# Recognition of an acyl-CoA thioester hydrolase by a nanobody

The target is an acyl-CoA thioester hydrolase from Actinomycetota, with the sequence: MSVFVHRLRVRYSECDQQGVVFNGHYLFYYDNALTELWRDRISPYQEMVGRGFDVVVAEATLRYRSAARFDEVLDISMPVAHLGNTSLIIRPEYRVGERLVADGEMRHVFVDSSTLVPKPMPDDIRSALSGAA

The starting binder is a nanobody, numbered sequentially along its chain: QVQLQESGGGSVQPGGSLTLSCAASGYTGSPLWMGWFRQAPGKENEGVAAIWDSIGMITYADSVKGRFTISRDNAKDTVYLRMNSLKPEDTAIYYCASLYVDEEDDDDTLYWGQGTQVTVSS

The predicted pose of the binder on its target:
Amino acid sequence: MSVFVHRLRVRYSECDQQGVVFNGHYLFYYDNALTELWRDRISPYQEMVGRGFDVVVAEATLRYRSAARFDEVLDISMPVAHLGNTSLIIRPEYRVGERLVADGEMRHVFVDSSTLVPKPMPDDIRSALSGAA
Amino acid sequence: QVQLQESGGGSVQPGGSLTLSCAASGYTGSPLWMGWFRQAPGKENEGVAAIWDSIGMITYADSVKGRFTISRDNAKDTVYLRMNSLKPEDTAIYYCASLYVDEEDDDDTLYWGQGTQVTVSS
Repeated sequence: MSVFVHRLRVRYSECDQQGVVFNGHYLFYYDNALTELWRDRISPYQEMVGRGFDVVVAEATLRYRSAARFDEVLDISMPVAHLGNTSLIIRPEYRVGERLVADGEMRHVFVDSSTLVPKPMPDDIRSALSGAA
Repeated sequence: QVQLQESGGGSVQPGGSLTLSCAASGYTGSPLWMGWFRQAPGKENEGVAAIWDSIGMITYADSVKGRFTISRDNAKDTVYLRMNSLKPEDTAIYYCASLYVDEEDDDDTLYWGQGTQVTVSS
């Protein structure tokens, strides 16, 4: 099973005056990538919320290696690094072609959608994320 | 391994105040999440208040919003629950819980305290 990759084109509004993506946008790109990973490999995100589950990003680390610029195509690979009892760790890589722009480590915790209390990852979601690896 | 110890429980008249403390030991890092739960006699365990450390988010159950305040000491083995305007329906055993990362397998573990009794007598 191939690693999920989300592709986007950098928009003018995402860049500073030098034409370089503001660092904070990489978290917004990640959020979009995660939403599309969910849709592709699991279900539309809101379906999970309707089942009483949600996902919180408890820790996020990004390392910036090079710039992404206006109109470049950014590929965000989403390899699953760890499936824990309540946690999911993804180590995204952001690339323009072969150029590594950024990489990170994102720790997610499954929670009850109404109380936000941590609870175990549902078995069907665990299986989908394991099978997608 | 993490051990959690609640304190500060007791009896109080309606409208009174109490502050609960939860001291953590046996781990040197910060928790990802800390929260307070309560269980009244014959009822299910109910989440009361929580802090998500990394994102600074604080949540409260609707039944306690505006009356209870959760906070954390910056030096950091301790979370507090300040309870004001207490009502008889707040009578319960209060438990703290914390979610910690297990360094050896990069997983997280939810730890529970022993509980402390709060009684609000009318």

The target site includes strand residues Val56, Ala58, Glu59, His82, Ser87, Ile89, Arg107, Val109 and Val111, and loop residues Gly84 to Thr86, Arg91 and Thr115 to Pro118. All structures and binding outcomes here are predictions drawn from modeled interfaces, not measurements.

Each candidate mutates the incumbent, the best binder so far, and is compared with it.

## 1. Position 32

With leucine 32 to glutamine in CDR1, the modeled complex seems more loosely bound. A hydrophobic side chain becomes polar, but neither binder can be placed reliably on the target, so contacts offer no explanation. Leu32 stays.

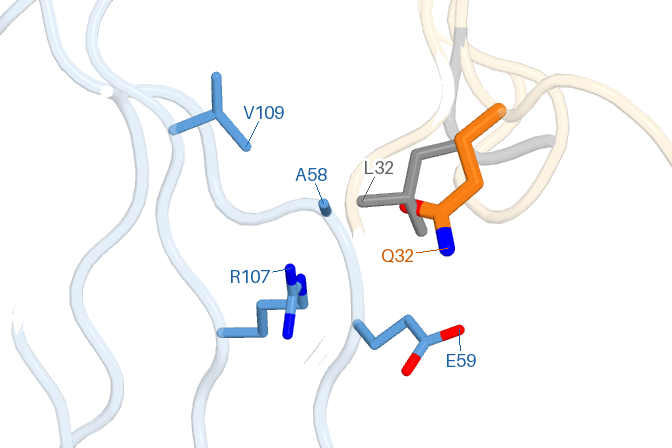
Leucine 32 to glutamine near target Ala58, Glu59, Arg107 and Val109, with the old side chain gray, the new one orange and target residues blue. Here and below, any dashes link polar atoms that lie close in one sampled model; only those that persist from model to model count as bonds in the text.

## 2. Position 108

The predicted interaction is essentially unaffected by aspartate 108 to glutamine in CDR3. The mutation removes a charge, but with both poses uncertain, it says little about this position's role. Asp108 stays.

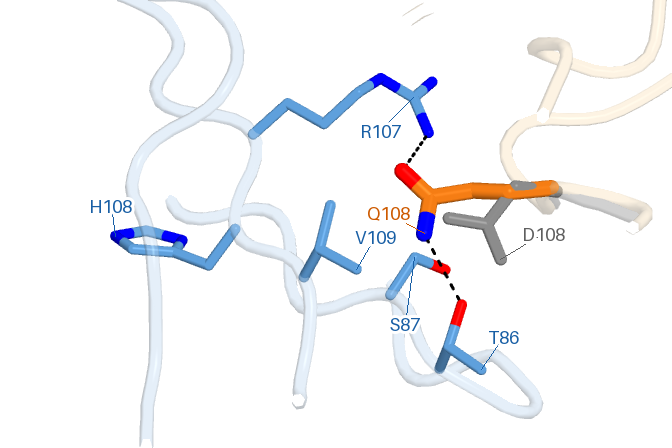
Aspartate 108 to glutamine near target Thr86, Ser87 and Arg107.

## 3. Position 101

Should the binder carry valine 101 to glycine in CDR3, its affinity is expected to fall. Glycine removes a side chain and frees the backbone, either of which could be costly, though there is no dependable pose to check. Val101 stays.

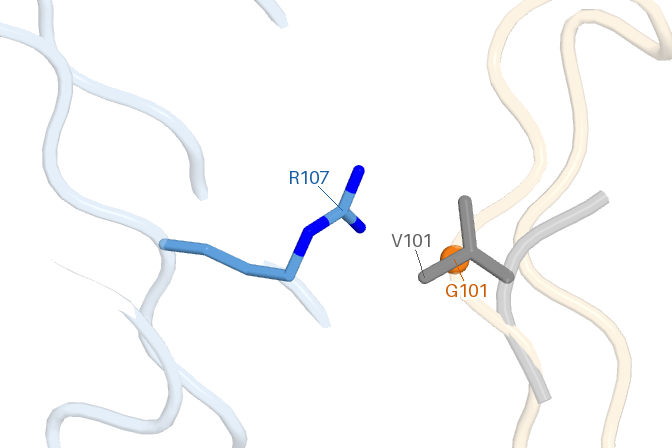
Valine 101 to glycine near target Arg107.

## 4. Positions 52 and 59

Pairing tryptophan 52 to phenylalanine with threonine 59 to leucine, both in CDR2, gives a candidate predicted to bind about as tightly as the incumbent. It does take a definite position, with Phe52 against target Val56, Ala58 and Val109, and Leu59 against target Leu116. These nonpolar pairings are chemically compatible but bring no net advantage, and neither mutation is kept.

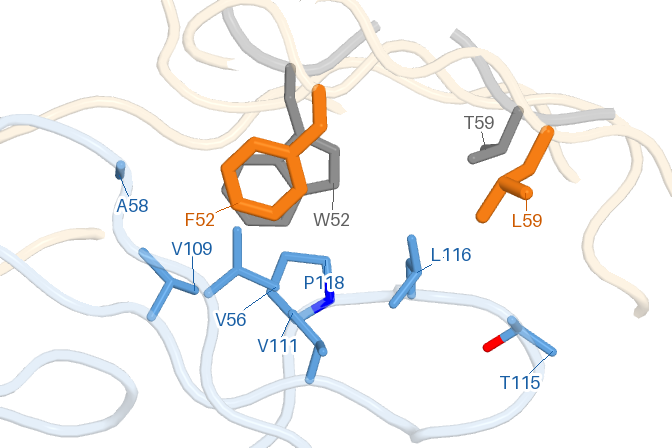
Tryptophan 52 to phenylalanine and threonine 59 to leucine near target Val56, Ala58, Val109 and Leu116.

## 5. Position 99

The predicted effect of leucine 99 to asparagine in CDR3 is that binding gets neither stronger nor weaker. The small amide only grazes target Thr86, Ser87 and Val109, and the incumbent has no settled contacts for comparison. Leu99 stays.

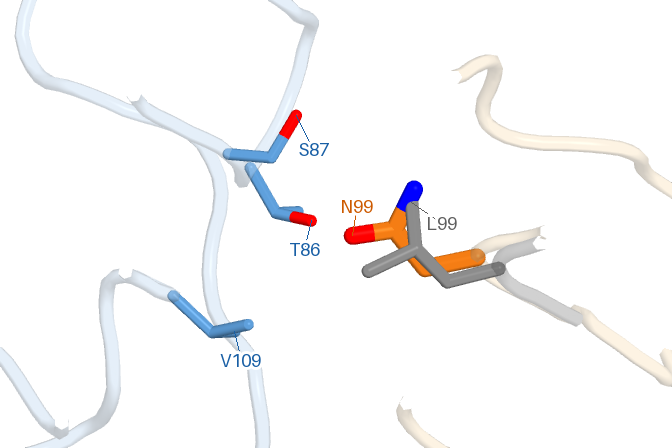
Leucine 99 to asparagine near target Thr86, Ser87 and Val109, with the old binder laid onto the new pose.

## 6. Position 110

Leucine 110 to methionine in CDR3 is predicted to enhance affinity. Where the incumbent's placement is uncertain, this candidate has a defined pose, with Met110 resting on target Pro118. The flexible, unbranched side chain may fit the proline ring better than leucine does. This candidate becomes the incumbent.

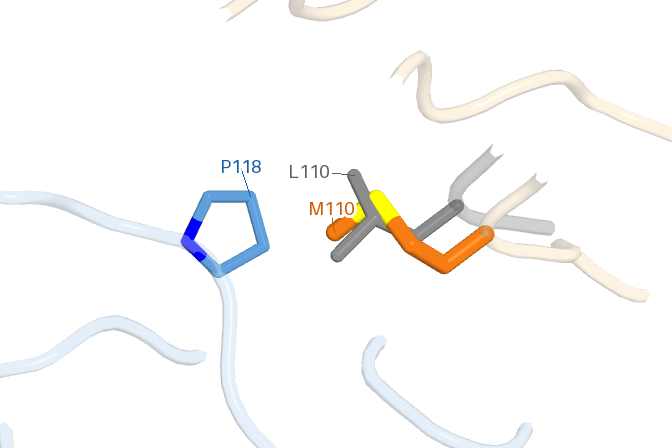
Leucine 110 to methionine near target Pro118.

## 7. Position 32

With leucine 32 to threonine, the modeled complex seems about as tightly bound. Leu32 lies against target Glu59 and Arg107, whereas the shorter threonine just brushes Ala58 and Val109.

Elsewhere, binder Trp52 and Ser54 lose hydrogen bonds to the target backbone. Binder Val101 trades packing on target Arg107 for a backbone hydrogen bond to it and contact with Ser87, while binder Glu103 forms a salt bridge with target Arg91. Gains and losses apparently cancel, and Leu32 stays.

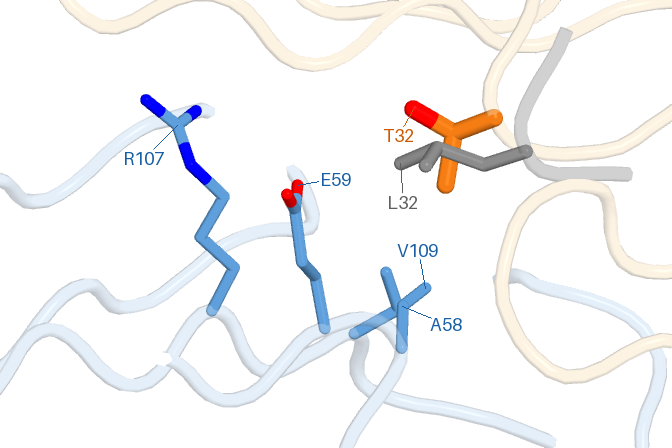
Leucine 32 to threonine near target Ala58, Glu59, Arg107 and Val109.

## 8. Positions 106 and 107

When aspartate 106 to asparagine joins aspartate 107 to glutamate in CDR3, the predicted interaction benefits. Like the aspartate, Asn106 packs against target His82 and Ile89 and hydrogen bonds to His82 through the backbone. At target Arg107, a neutral hydrogen bond replaces a salt bridge and a backbone bond. Binder Glu107 adds Asn85 to its light contacts with target His82 and Gly84, and binder Trp52 loses its bond to the backbone of target Leu116.

These contacts do not readily explain the gain, although reduced charge crowding in this very acidic loop might. Neither mutation can be credited alone, and both are carried forward.

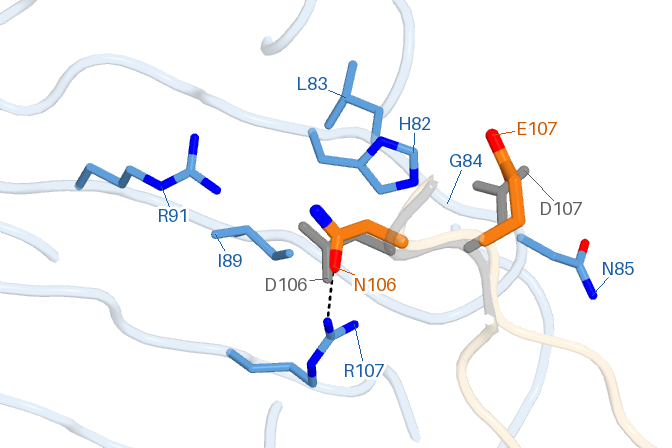
Aspartate 106 to asparagine and aspartate 107 to glutamate near target His82, Asn85, Ile89 and Arg107.

## 9. Positions 102 and 106

Should the binder carry both aspartate 102 to proline and asparagine 106 to aspartate, its affinity is expected to fall. Asp102 has no lasting target contact, while Asn106 engages target His82, Ile89 and Arg107. The candidate has no reliable pose. Proline may distort CDR3, or the restored charge may be unwelcome, and the two effects cannot be separated. The incumbent stands.

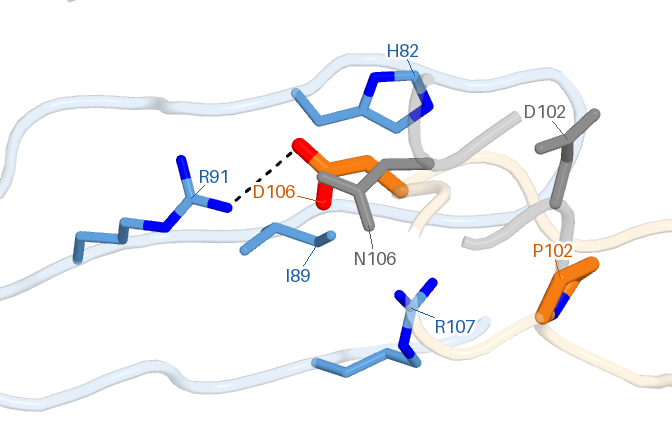
Aspartate 102 to proline and asparagine 106 to aspartate near target His82, Ile89, Arg91 and Arg107.

## 10. Position 108

The candidate with aspartate 108 to histidine is predicted to bind far less tightly than the incumbent. Asp108 hydrogen bonds to the backbone of target Asn85, Thr86 and Ser87 and to the last two side chains. With histidine, the pose becomes uncertain.

A compact carboxylate can accept several hydrogen bonds from a loop at once, which an imidazole probably cannot reproduce. Glutamine was tolerated earlier, but in a binder with no established network to lose. Asp108 stays.

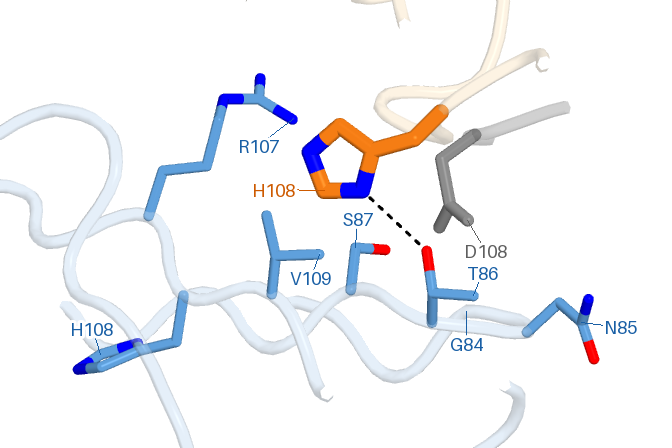
Aspartate 108 to histidine near target Gly84, Asn85, Thr86 and Ser87.

## 11. Position 30

With serine 30 to lysine in CDR1, binding is predicted to get stronger. Serine makes no sustained contact, whereas the long, positive lysine forms a salt bridge with target Glu59. The gain plausibly comes from adding a charge pair without giving up an existing contact. Lys30 is carried forward.

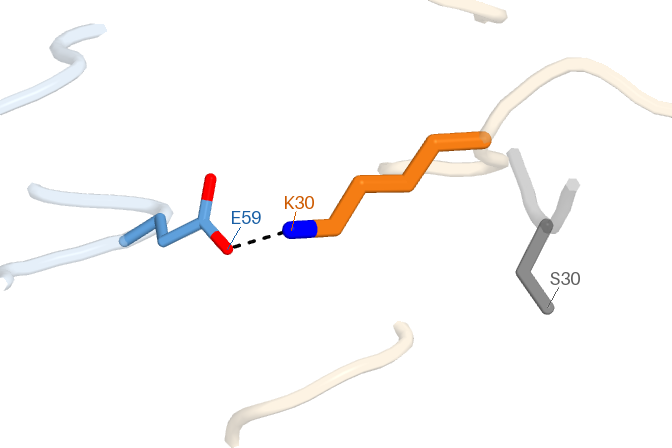
Serine 30 to lysine near target Glu59.

## 12. Position 99

Leucine 99 to methionine is predicted to reduce affinity sharply. Leu99 sits against target Val109 and Pro118, while the methionine candidate cannot be placed with confidence. Both residues are hydrophobic, so shape or flexibility may be what matters now that the interface has formed. Leu99 stays.

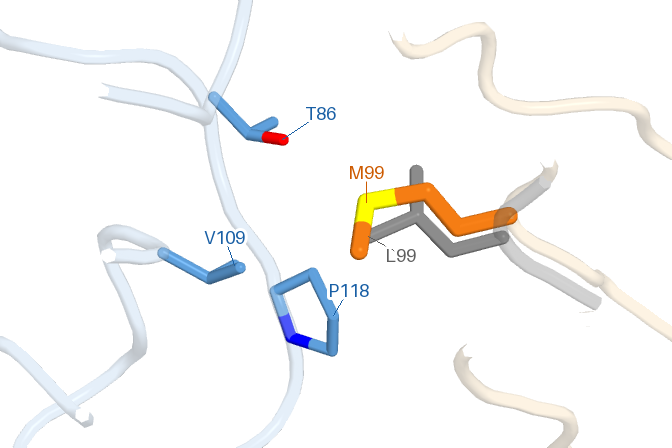
Leucine 99 to methionine near target Thr86, Val109 and Pro118.

## 13. Position 59

With threonine 59 to arginine, the modeled complex seems more loosely bound. Both side chains contact target Leu116, but arginine brings a charge to this nonpolar spot and finds no partner for it. That reading fits the earlier tolerance of leucine here, albeit in a double mutant. Thr59 stays.

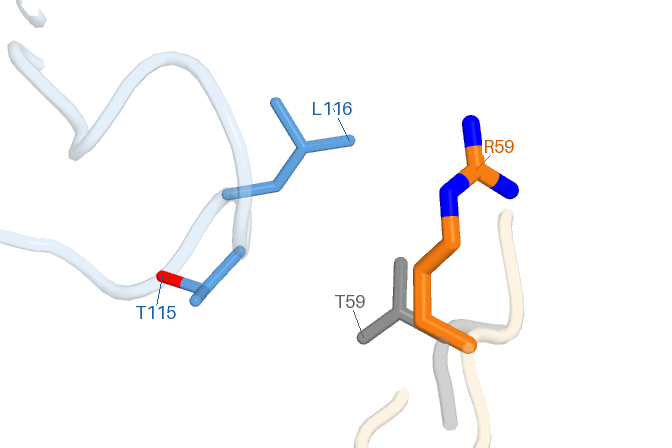
Threonine 59 to arginine near target Thr115 and Leu116.

## 14. Positions 55 and 99

With isoleucine 55 to threonine in CDR2 and leucine 99 to phenylalanine, the predicted interaction benefits. Ile55 only skims target Val56 to Ala58, and threonine makes no steady contact. Phe99 retains target Val109 and Pro118 and also reaches Thr86. Binder Asp108 gains contact with target Gly84 but loses its bond to the Thr86 side chain, and binder Leu32 leaves target Arg107.

The rigid ring may fill this space more completely, though its contribution is not isolated. Both mutations are carried forward.

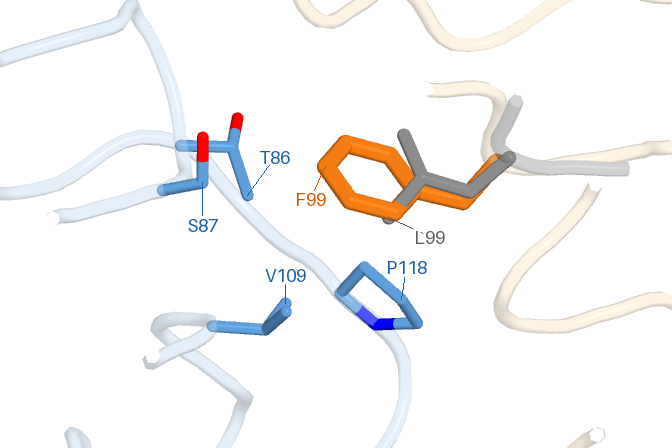
Leucine 99 to phenylalanine near target Thr86, Ser87, Val109 and Pro118.

## 15. Position 53

Should the binder carry aspartate 53 to valine in CDR2, its affinity is expected to rise. Neither residue holds a contact with the target, and the one new feature, binder Lys30 approaching the like-charged target Arg107, would normally be unfavorable. The contacts leave the gain unexplained. Val53 is carried forward.

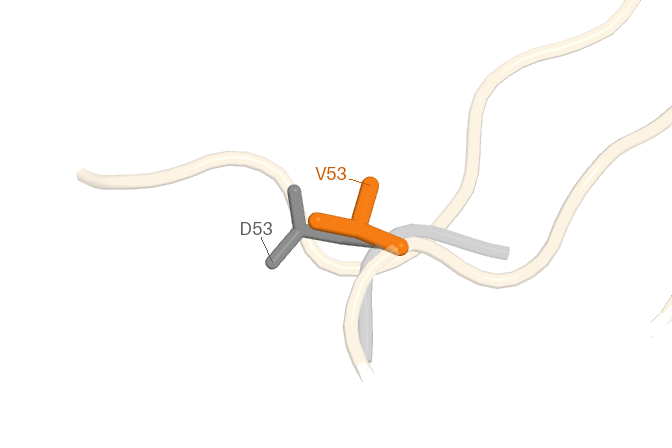
Aspartate 53 to valine, with no target residue close enough to be drawn.

## 16. Position 99

The candidate with phenylalanine 99 to tyrosine is predicted to bind far less tightly than the incumbent. The ring keeps its contacts with target Thr86, Val109 and Pro118 and adds a hydrogen bond to Thr86. Binder Asp108 also gains a bond to Thr86, but loses its packing there and its bond to the backbone of target Ser87. The added hydroxyl may disturb this neighboring anchor, at a cost the new bonds do not repay. Phe99 stays.

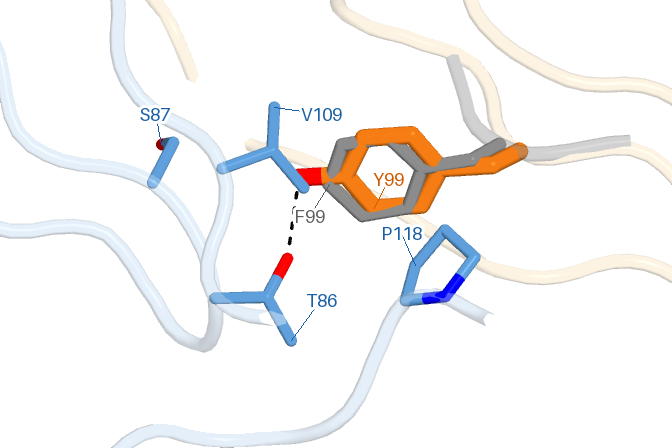
Phenylalanine 99 to tyrosine near target Thr86, Ser87, Val109 and Pro118.

## What the target asks of a binder

Candidate 15 is the best overall, with a confidently modeled interface and far better predicted binding than the start. It carries Lys30, Val53, Thr55, Phe99, Asn106, Glu107 and Met110, in the sequence: QVQLQESGGGSVQPGGSLTLSCAASGYTGKPLWMGWFRQAPGKENEGVAAIWVSTGMITYADSVKGRFTISRDNAKDTVYLRMNSLKPEDTAIYYCASFYVDEEDNEDTMYWGQGTQVTVSS

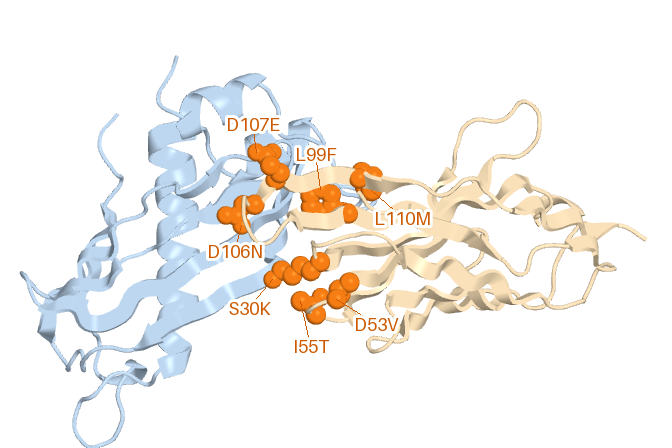
The final complex, with the target pale blue, the binder pale orange and side chains that differ from the start as orange spheres.

The predictions favor nonpolar cover for target Val56, Val109, Val111 and Leu116 to Pro118. Binder Phe99 and Met110 share this with the original Trp33, framework Phe37, Trp52, Met57 and Thr59, while binder Leu32 and Val101 rest on target Glu59 and Arg107, respectively.

The favored polar contacts are specific: binder Asp108 against target Gly84 to Ser87, binder Asn106 beside target His82, Ile89 and Arg107, and binder Lys30 opposite target Glu59. Binder Ser54 adds a hydrogen bond to the backbone of target Ala58.

The predictions disfavor histidine at binder position 108, methionine or tyrosine at 99, arginine at 59 and proline 102 combined with aspartate 106, as well as glutamine at 32 and glycine at 101 in the starting binder. At position 99 especially, they favor a closely fitting nonpolar side chain over an extra hydrogen bond.